# Substitutions in a minibinder against a DUF7831 domain-containing protein

The target is a DUF7831 domain-containing protein.

Target sequence: MGFKIRYVKTYTADECRKAPNDIFVFGDNTVGKGKAPGAGQAVIRDEPNAFGVPTKVAPSNAASSFFSDKEEEIELVKSRLRELFKLGRQGKTLVFPEEGIGTGRAKMAEKSPKAFALMMDILENHFGVEFKKKPKRSTSSPSDSMEP

Starting minibinder: MSEQEIFLKKLLKALDLAEKHGTDADINEPDELVDGKIRIEVAAIFGKDSEKSPFYIPVDASEEEKDKIYEEGIKELRRIIKELEKKLKEKEQ

Predicted structure:
């Protein structure tokens, strides 16, 4: 097996446009909003080769904006990763943030640990993704109010 | 409709408004209780810059009253988007 995988520290629209045949995977919110400067990974959302994986409900710090291990949230993650798997099988290069997805303002390890564990298991064991930094669990400091 | 669903609907409305002006928005639910009311902040956001304004929901507010108060918060968002735009323009000069 052997997906073509590479990592980028900081996503920009220019990075996406320089590699139009690569798929840039980013953590997104299910409402698909928040892309102004400061939005982190979601700055690429409108690029044709950007691929969002749902990691939170909305770009807010309110409790209801996080995933909370609901069955439908877990199924959304699974379904989206199945689509990504198809792209990888077509031979497309899959690009990931060095920090991973679901690790920033989405706080999945804290807010939706089952969905996060499942997502990480699929990425690591079925795609062969190797993140250099493991996400912190339940000890992260509060972050900015905006993030995918 | 649940309280979570009402909040998300209002947040979406705020985000759509801010997007028309090239900014982001947020409605935060601080855990702050002031005189029997929950303090909430509406924000307009661009990069590291923001403008924020509080509004307050009584802890025993009806669903209809909460809806009204959120709508007033979204009206306030229009004002603070303009304040943010002014702040950003002043930085360019």
């Amino acid at each position: 097996m052997g997906f073509k995988i590479r990592y980028v520290k900081t996503y920009t629209a220019d990075e996406c446009r320089k590699a139009p045949n690569d798929i840039f995977v980013f953590g997104d919110n299910t409402v698909g909003k928040g892309k102004a400067p400061g939005a982190g990974q979601a700055v690429i959302r409108d690029e044709p080769n950007a691929f969002g994986v749902p990691t939170k409900v909305a770009p807010s710090n309110a409790a209801s904006s996080f995933f909370s291990d609901k069955e439908e949230e877990i199924e959304l993650v699974k379904s989206r990763l199945r689509e990504l798997f198809k792209l990888g099988r077509q031979g497309k290069t899959l690009v990931f943030p060095e920090e991973g997805i679901g690790t920033g303002r989405a706080k999945m390890a804290e807010k939706s640990p089952k969905a996060f564990a499942l997502m990480m298991d699929i990425l690591e064991n079925h795609f062969g993704v190797e993140f250099k930094k493991k996400p912190k669990r339940s000890t992260s400091s509060p972050s900015d109010s905006m993030e995918p | 409709m649940s309280e979570q669903e009402i909040f998300l609907k209002k947040l979406l409305k705020a985000l759509d408004l801010a997007e028309k002006h090239g900014t982001d928005a947020d409605i935060n639910e601080p855990d702050e209780l002031v005189d029997g009311k929950i303090r909430i902040e509406v924000a307009a956001i661009f990069g590291k810059d923001s403008e924020k304004s509080p509004f307050y929901i009584p802890v025993d507010a009806s669903e209809e009253e909460k809806d009204k108060i959120y709508e007033e918060g979204i009206k306030e968002l229009r004002r603070i988007i303009k304040e943010l735009e002014k702040k950003l323009k002043e930085k360019e000069q």

Every structure and every effect on binding described here is a computed prediction, not a measurement.

## Variant 1

Problem. In the binder's first helix, Leu11 rests against target Ser60, and Asp16 forms a salt bridge with target Lys33. Is complex formation favoured or disfavoured by Leu11 to Tyr with Asp16 to Trp?

Solution. Strongly disfavoured, in the prediction. No reliable binding arrangement emerges. Tryptophan cannot pair its way into a salt bridge, and tyrosine may crowd Ser60. The starting design remains the parent.

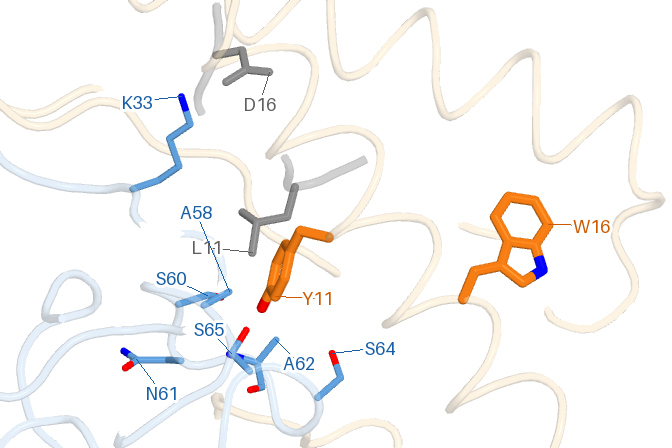
Leu11 to Tyr and Asp16 to Trp, overlaid on the parent's pose near target Lys33 and Ser60, with old side chains gray, new ones orange and target residues blue. Here and below, any dashes link polar atoms that lie close in one sampled model; some don't hold up in repeat predictions, and the text doesn't count them.

## Variant 2

Problem. Binder Asn28, in a loop, only grazes target Ser60 and Asn61, while Phe46, on the third strand, lies against target Pro37. What is the expected binding outcome of Asn28 to His with Phe46 to Met?

Solution. Probably much diminished binding, with the binder's placement uncertain. Aromatic rings stack well on proline, and flexible methionine may be a poor substitute, though the histidine could also contribute. The parent stays.

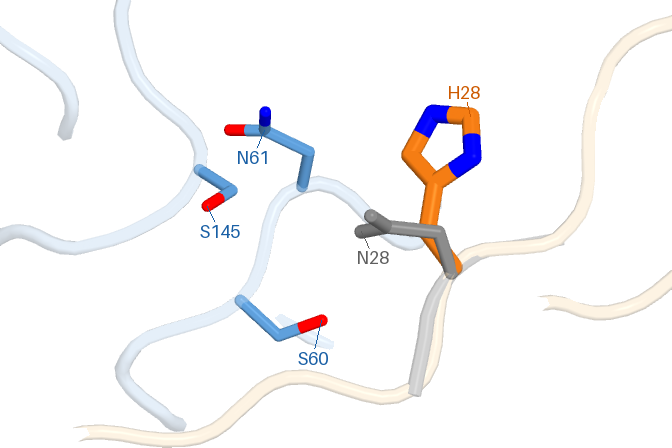
Asn28 to His, overlaid on the parent's pose beside target Ser60 and Asn61.

## Variant 3

Problem. Binder Gln4, early in the first helix, touches target Ser64 and hydrogen-bonds to its backbone. Does Gln4 to Lys, together with Asp16 to Asn at the salt bridge to target Lys33, weaken or strengthen binding?

Solution. It is predicted to weaken binding, and no dependable pose is found. Asparagine keeps roughly the shape of aspartate without its charge, so the lost ion pair is a plausible cause. Lysine may also disturb the Ser64 contact. Neither is kept.

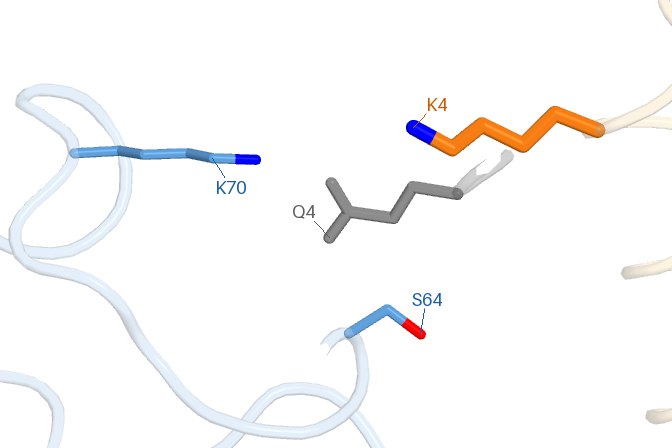
Gln4 to Lys, overlaid on the parent's pose near target Ser64 and Lys70.

## Variant 4

Problem. Binder Leu15 lies against target Lys33 and Pro59, next to the salt bridge made by binder Asp16. Is complex formation favoured or disfavoured by Leu15 to Asp with Asp16 to Gln?

Solution. Heavily disfavoured, as modelled, with no settled pose. Moving the negative charge one position along the helix apparently fails to replace the bridge, and it may leave a carboxylate poorly hydrated beside Pro59. The parent is unchanged.

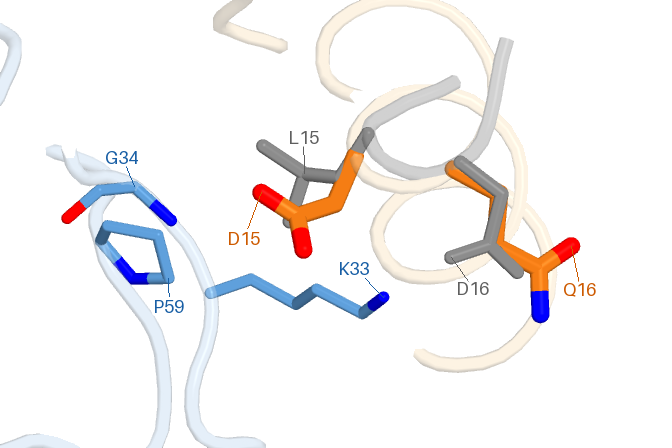
Leu15 to Asp and Asp16 to Gln, overlaid on the parent's pose near target Lys33 and Pro59.

## Variant 5

Problem. In the binder's first helix, Gln4 hydrogen-bonds to the backbone of target Ser64, and Leu8 contacts target Val57. What is the expected binding outcome of Gln4 to Glu with Leu8 to Pro?

Solution. Probably diminished binding. The complex is not reliably placed. Proline lacks the backbone NH that a helix needs and may distort this one, while glutamate loses glutamine's side-chain hydrogen-bond donor. Both are dropped.

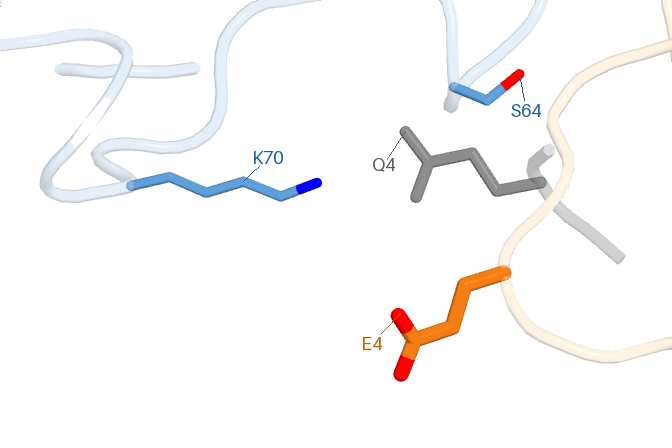
Gln4 to Glu, overlaid on the parent's pose near target Ser64 and Lys70.

## Variant 6

Problem. Binder Asp24, on the first strand, sits against target Gly34 and Ala36 and hydrogen-bonds to the backbone of Lys35 and Ala36. Binder Leu8 touches target Val57. Does Leu8 to His with Asp24 to Ile weaken or strengthen binding?

Solution. It weakens predicted binding greatly, leaving the pose unresolved. Isoleucine's side chain cannot hydrogen-bond to the target loop, and histidine may be too polar for its nonpolar neighbour. The parent stands.

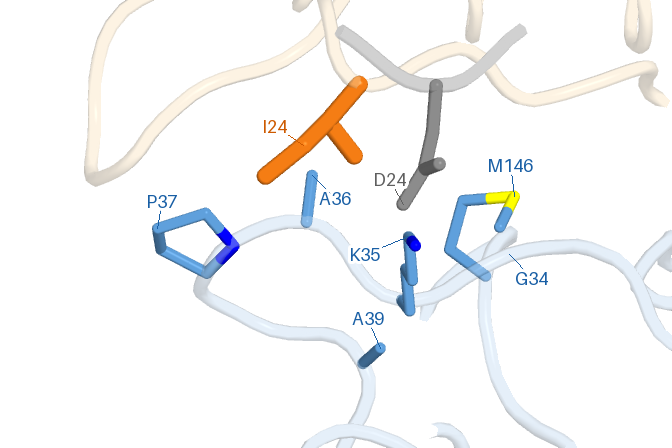
Asp24 to Ile, overlaid on the parent's pose beside target Gly34 to Pro37.

## Variant 7

Problem. On the binder's first helix, Leu11 meets target Ser60, and Leu12 meets target Val31 and Lys33. Is complex formation favoured or disfavoured by Leu11 to Tyr with Leu12 to Phe?

Solution. The prediction strongly disfavours it and gives no trustworthy pose. Two adjacent rings may be too bulky for the helix to seat. Tyr11 has now appeared in two poor variants, though never alone. The parent stays.

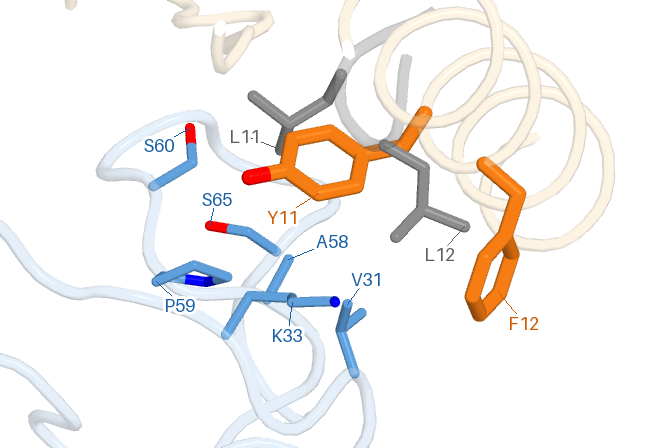
Leu11 to Tyr and Leu12 to Phe, with target Val31, Lys33 and Ser60.

## Variant 8

Problem. Two binder residues hydrogen-bond through their backbones: Ile27, on the first strand, to target Ser60, and Gly47, in a loop, to the backbone of target Pro37. What is the expected binding outcome of Ile27 to Tyr with Gly47 to Tyr?

Solution. Probably far weaker binding, with no clear docking position. Backbone bonds need close approach and precise geometry, which large rings could upset, especially in place of glycine. Neither substitution is retained.

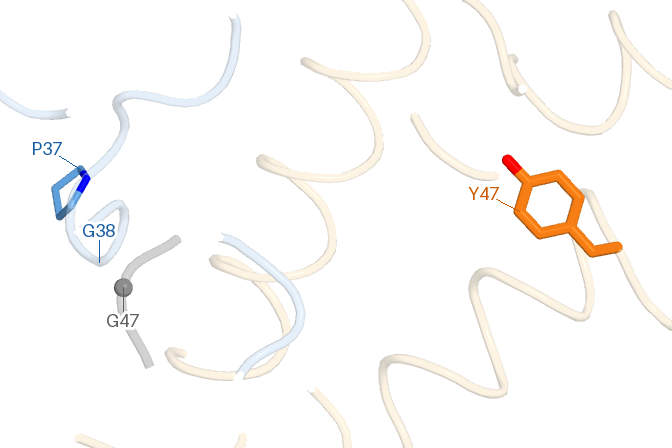
Gly47 to Tyr, overlaid on the parent's pose near target Pro37 and Gly38.

## Variant 9

Problem. In the first helix, binder Phe7 covers target Ala62, and binder Leu11 touches target Ser60. Does Phe7 to Met with Leu11 to Ile weaken or strengthen binding?

Solution. Modelled binding weakens, and the pose becomes uncertain. Both substitutions stay hydrophobic, so shape may be the issue: methionine lacks a flat face, and isoleucine branches close to the backbone. The starting design is still the parent.

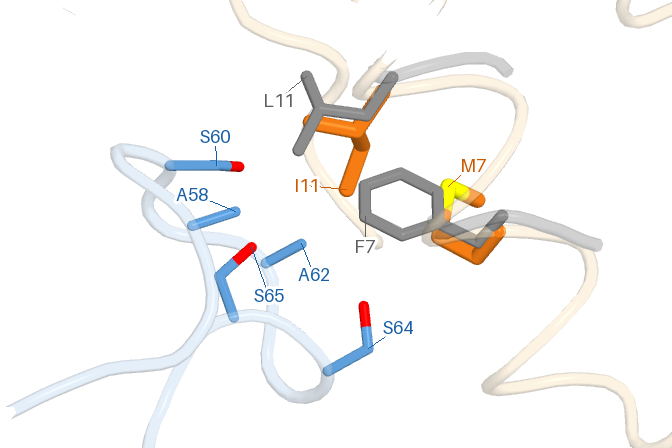
Phe7 to Met and Leu11 to Ile, with target Ser60 and Ala62.

## Variant 10

Problem. Binder Asp24 hydrogen-bonds to the backbone of target Lys35 and Ala36, and binder Glu29, in a loop, rests on target Ala62. Is complex formation favoured or disfavoured by Asp24 to Asn with Glu29 to Asp?

Solution. Strongly favoured, in the prediction. Asn24 keeps both backbone partners and adds target Pro37, plausibly because an amide can donate hydrogen bonds as well as accept them. The shorter Asp29 still touches Ala62 and gains a bond to the backbone of target Ala63. These gains seem to outweigh the loss of binder Gln4's hydrogen bond to target Ser64. This variant becomes the parent.

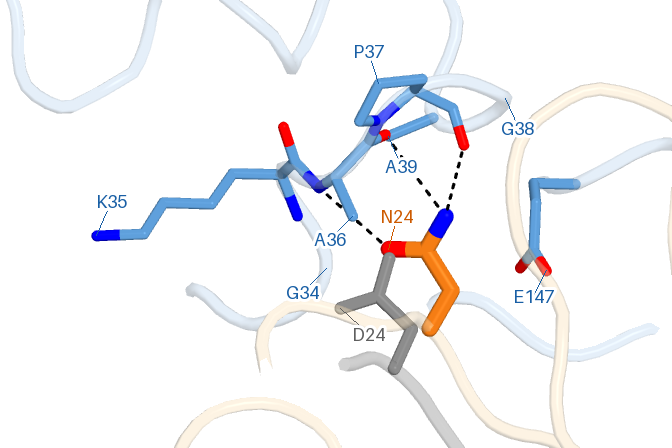
Asp24 to Asn, with target Lys35, Ala36 and Pro37.

## Variant 11

Problem. Binder Phe7 lies on target Ala62, while binder Leu8 now only brushes target Val57 and Ser64. What is the expected binding outcome of Phe7 to Trp with Leu8 to Met?

Solution. Probably improved binding. Trp7 spans target Ser60, Ala62 and Ser65, and Met8 settles against target Ala58, although binder Leu11 loses its packing with Ser60. The broader ring and the flexible, unbranched chain may together cover these small residues better. Both pass into the new parent.

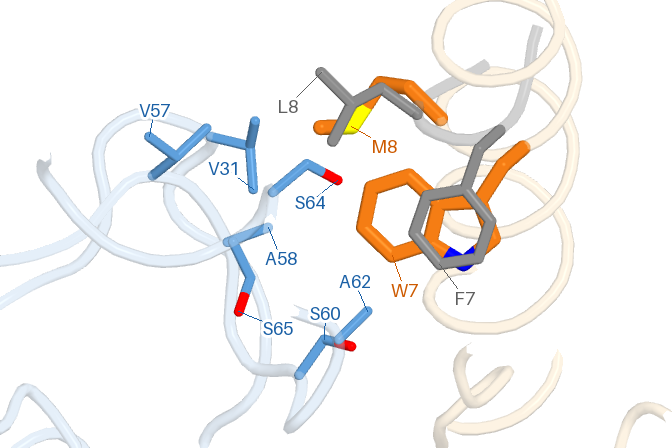
Phe7 to Trp and Leu8 to Met, with target Ala58, Ser60, Ala62 and Ser65.

## Variant 12

Problem. Binder Leu11 now makes only marginal contact with target Ala58 and Ser60, as does Ile45, on the third strand, with target Pro37. Does Leu11 to Ile with Ile45 to His weaken or strengthen binding?

Solution. It sharply weakens computed binding, and no reliable pose remains. Such faint contacts do not explain the loss; the substitutions may disturb the binder's own packing. The parent is retained.

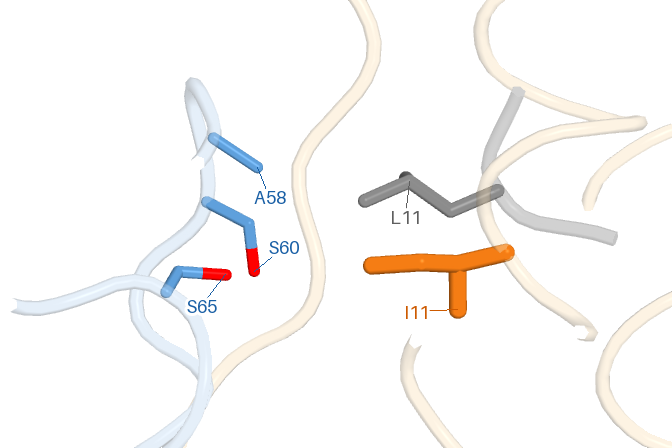
Leu11 to Ile, with target Ala58, Ser60 and Ser65.

## Variant 13

Problem. Binder Leu12 sits against target Val31, and binder Phe46 against target Pro37. Is complex formation favoured or disfavoured by Leu12 to Gln with Phe46 to Gln?

Solution. It is predicted to be strongly disfavoured, with the placement in doubt. Two nonpolar contacts receive polar amides, which probably give up water and gain little in return. Both are discarded.

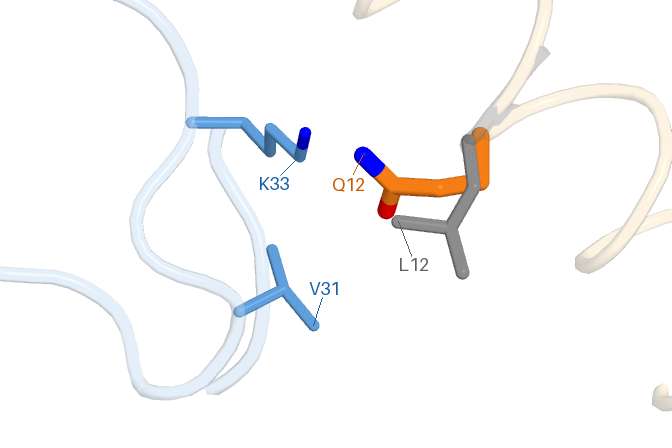
Leu12 to Gln, overlaid on the parent's pose near target Val31 and Lys33.

## Variant 14

Problem. Binder Leu15 touches target Lys33 and Pro59, and binder Phe46 touches target Pro37. What is the expected binding outcome of Leu15 to Tyr with Phe46 to Leu?

Solution. Probably greatly diminished binding, without a dependable pose. Tyrosine may be too large for position 15, and leucine, though hydrophobic, offers Pro37 no ring. The parent stays.

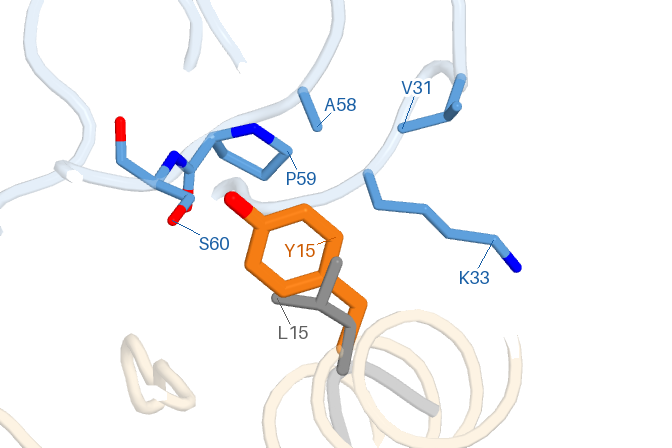
Leu15 to Tyr, overlaid on the parent's pose near target Lys33 and Pro59.

## Variant 15

Problem. Binder Asn24 hydrogen-bonds to the backbone of target Lys35, Ala36 and Pro37, and binder Phe46 lies on that same proline. Does Asn24 to Asp with Phe46 to Lys weaken or strengthen binding?

Solution. Predicted binding weakens greatly. Asp24 only skims the loop, and Lys46 finds no lasting partner. The binder also loses Leu15's contact with target Lys33, Glu19's salt bridge with target Lys35 and Gly47's backbone bond with Pro37. Since Asp24 held this loop in the starting design, removing Phe46 probably contributes. The parent is unchanged.

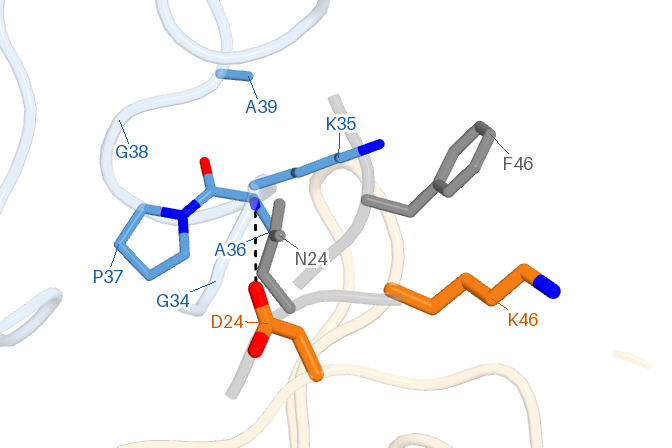
Asn24 to Asp and Phe46 to Lys, with the target loop from Gly34 to Ala39.

## Variant 16

Problem. Binder Leu15 lies against target Lys33 and Pro59, and binder Asn28 scarcely reaches target Asn61. Is complex formation favoured or disfavoured by Leu15 to Asn with Asn28 to Gly?

Solution. Favoured, as modelled. Asn15 keeps the Lys33 contact but leaves Pro59, Gly28 just grazes target Ala62, and binder Leu11 regains its packing with target Ser60. The contacts give no clear cause, though a compact, neutral residue at 15 and a more pliable loop may help the helix settle. This variant is the new parent.

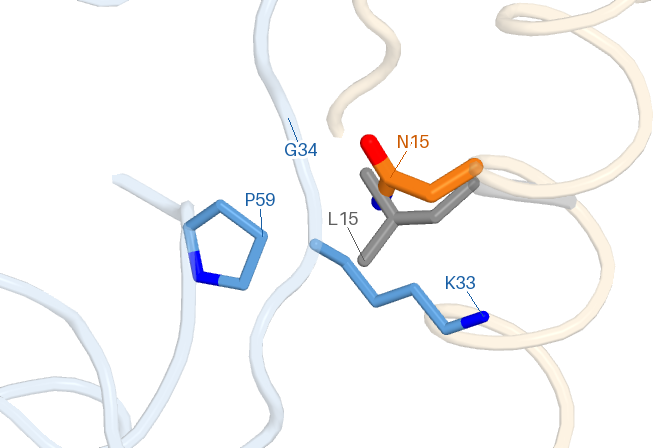
Leu15 to Asn, with target Lys33, Gly34 and Pro59.

## Variant 17

Problem. Binder Leu11 again rests on target Ser60, and binder Thr23, in a loop, lightly touches target Ala36. What is the expected binding outcome of Leu11 to Ile with Thr23 to Ile?

Solution. Probably much diminished binding, with no secure pose. Ile11 has now fared poorly with three different partner substitutions, suggesting that its branching suits this helix badly, although Ile23 may share the blame. The parent stays.

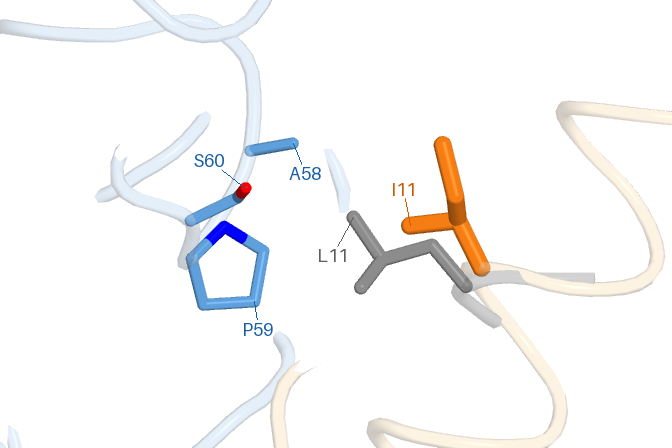
Leu11 to Ile, overlaid on the parent's pose near target Ala58, Pro59 and Ser60.

## What the target wants from a binder

Variant 16 is the best overall, with a confidently modelled interface and predicted binding far better than at the start. It carries Trp7, Met8, Asn15, Asn24, Gly28 and Asp29.

Final sequence: MSEQEIWMKKLLKANDLAEKHGTNADIGDPDELVDGKIRIEVAAIFGKDSEKSPFYIPVDASEEEKDKIYEEGIKELRRIIKELEKKLKEKEQ

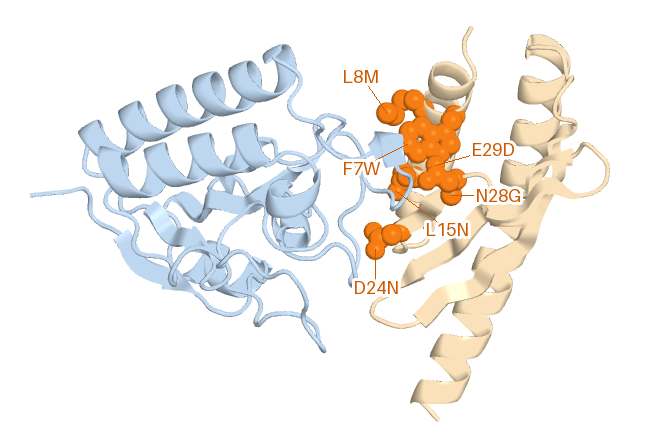
The final complex, with the target pale blue, the binder pale orange and the side chains that differ from the start as orange spheres.

Substitutions came in pairs, so the preference at any one position is an inference.

Along the target stretch from Ala58 to Ser65, the predictions favour broad nonpolar cover edged with short polar groups. Binder Trp7, Met8 and Leu11 supply the cover, with Gln4 touching target Ser64. Binder Asp26 hydrogen-bonds to target Ser60 and the Asn61 backbone, and Asp29 to the Ala63 backbone.

At the target loop from Val31 to Pro37, they favour binder Leu12 against Val31, a compact, neutral residue at 15, and acids at 16 and 19 to pair with Lys33 and Lys35, though binder Glu19 also lies near the like-charged target Asp46. An amide at binder position 24 bonds to the loop's backbone, while Phe46 and Gly47 hold target Pro37.

The predictions argue against removing the charge at binder position 16 or the ring at 46, placing isoleucine or tyrosine at 11, putting proline in the first helix, and adding bulk where backbones must meet.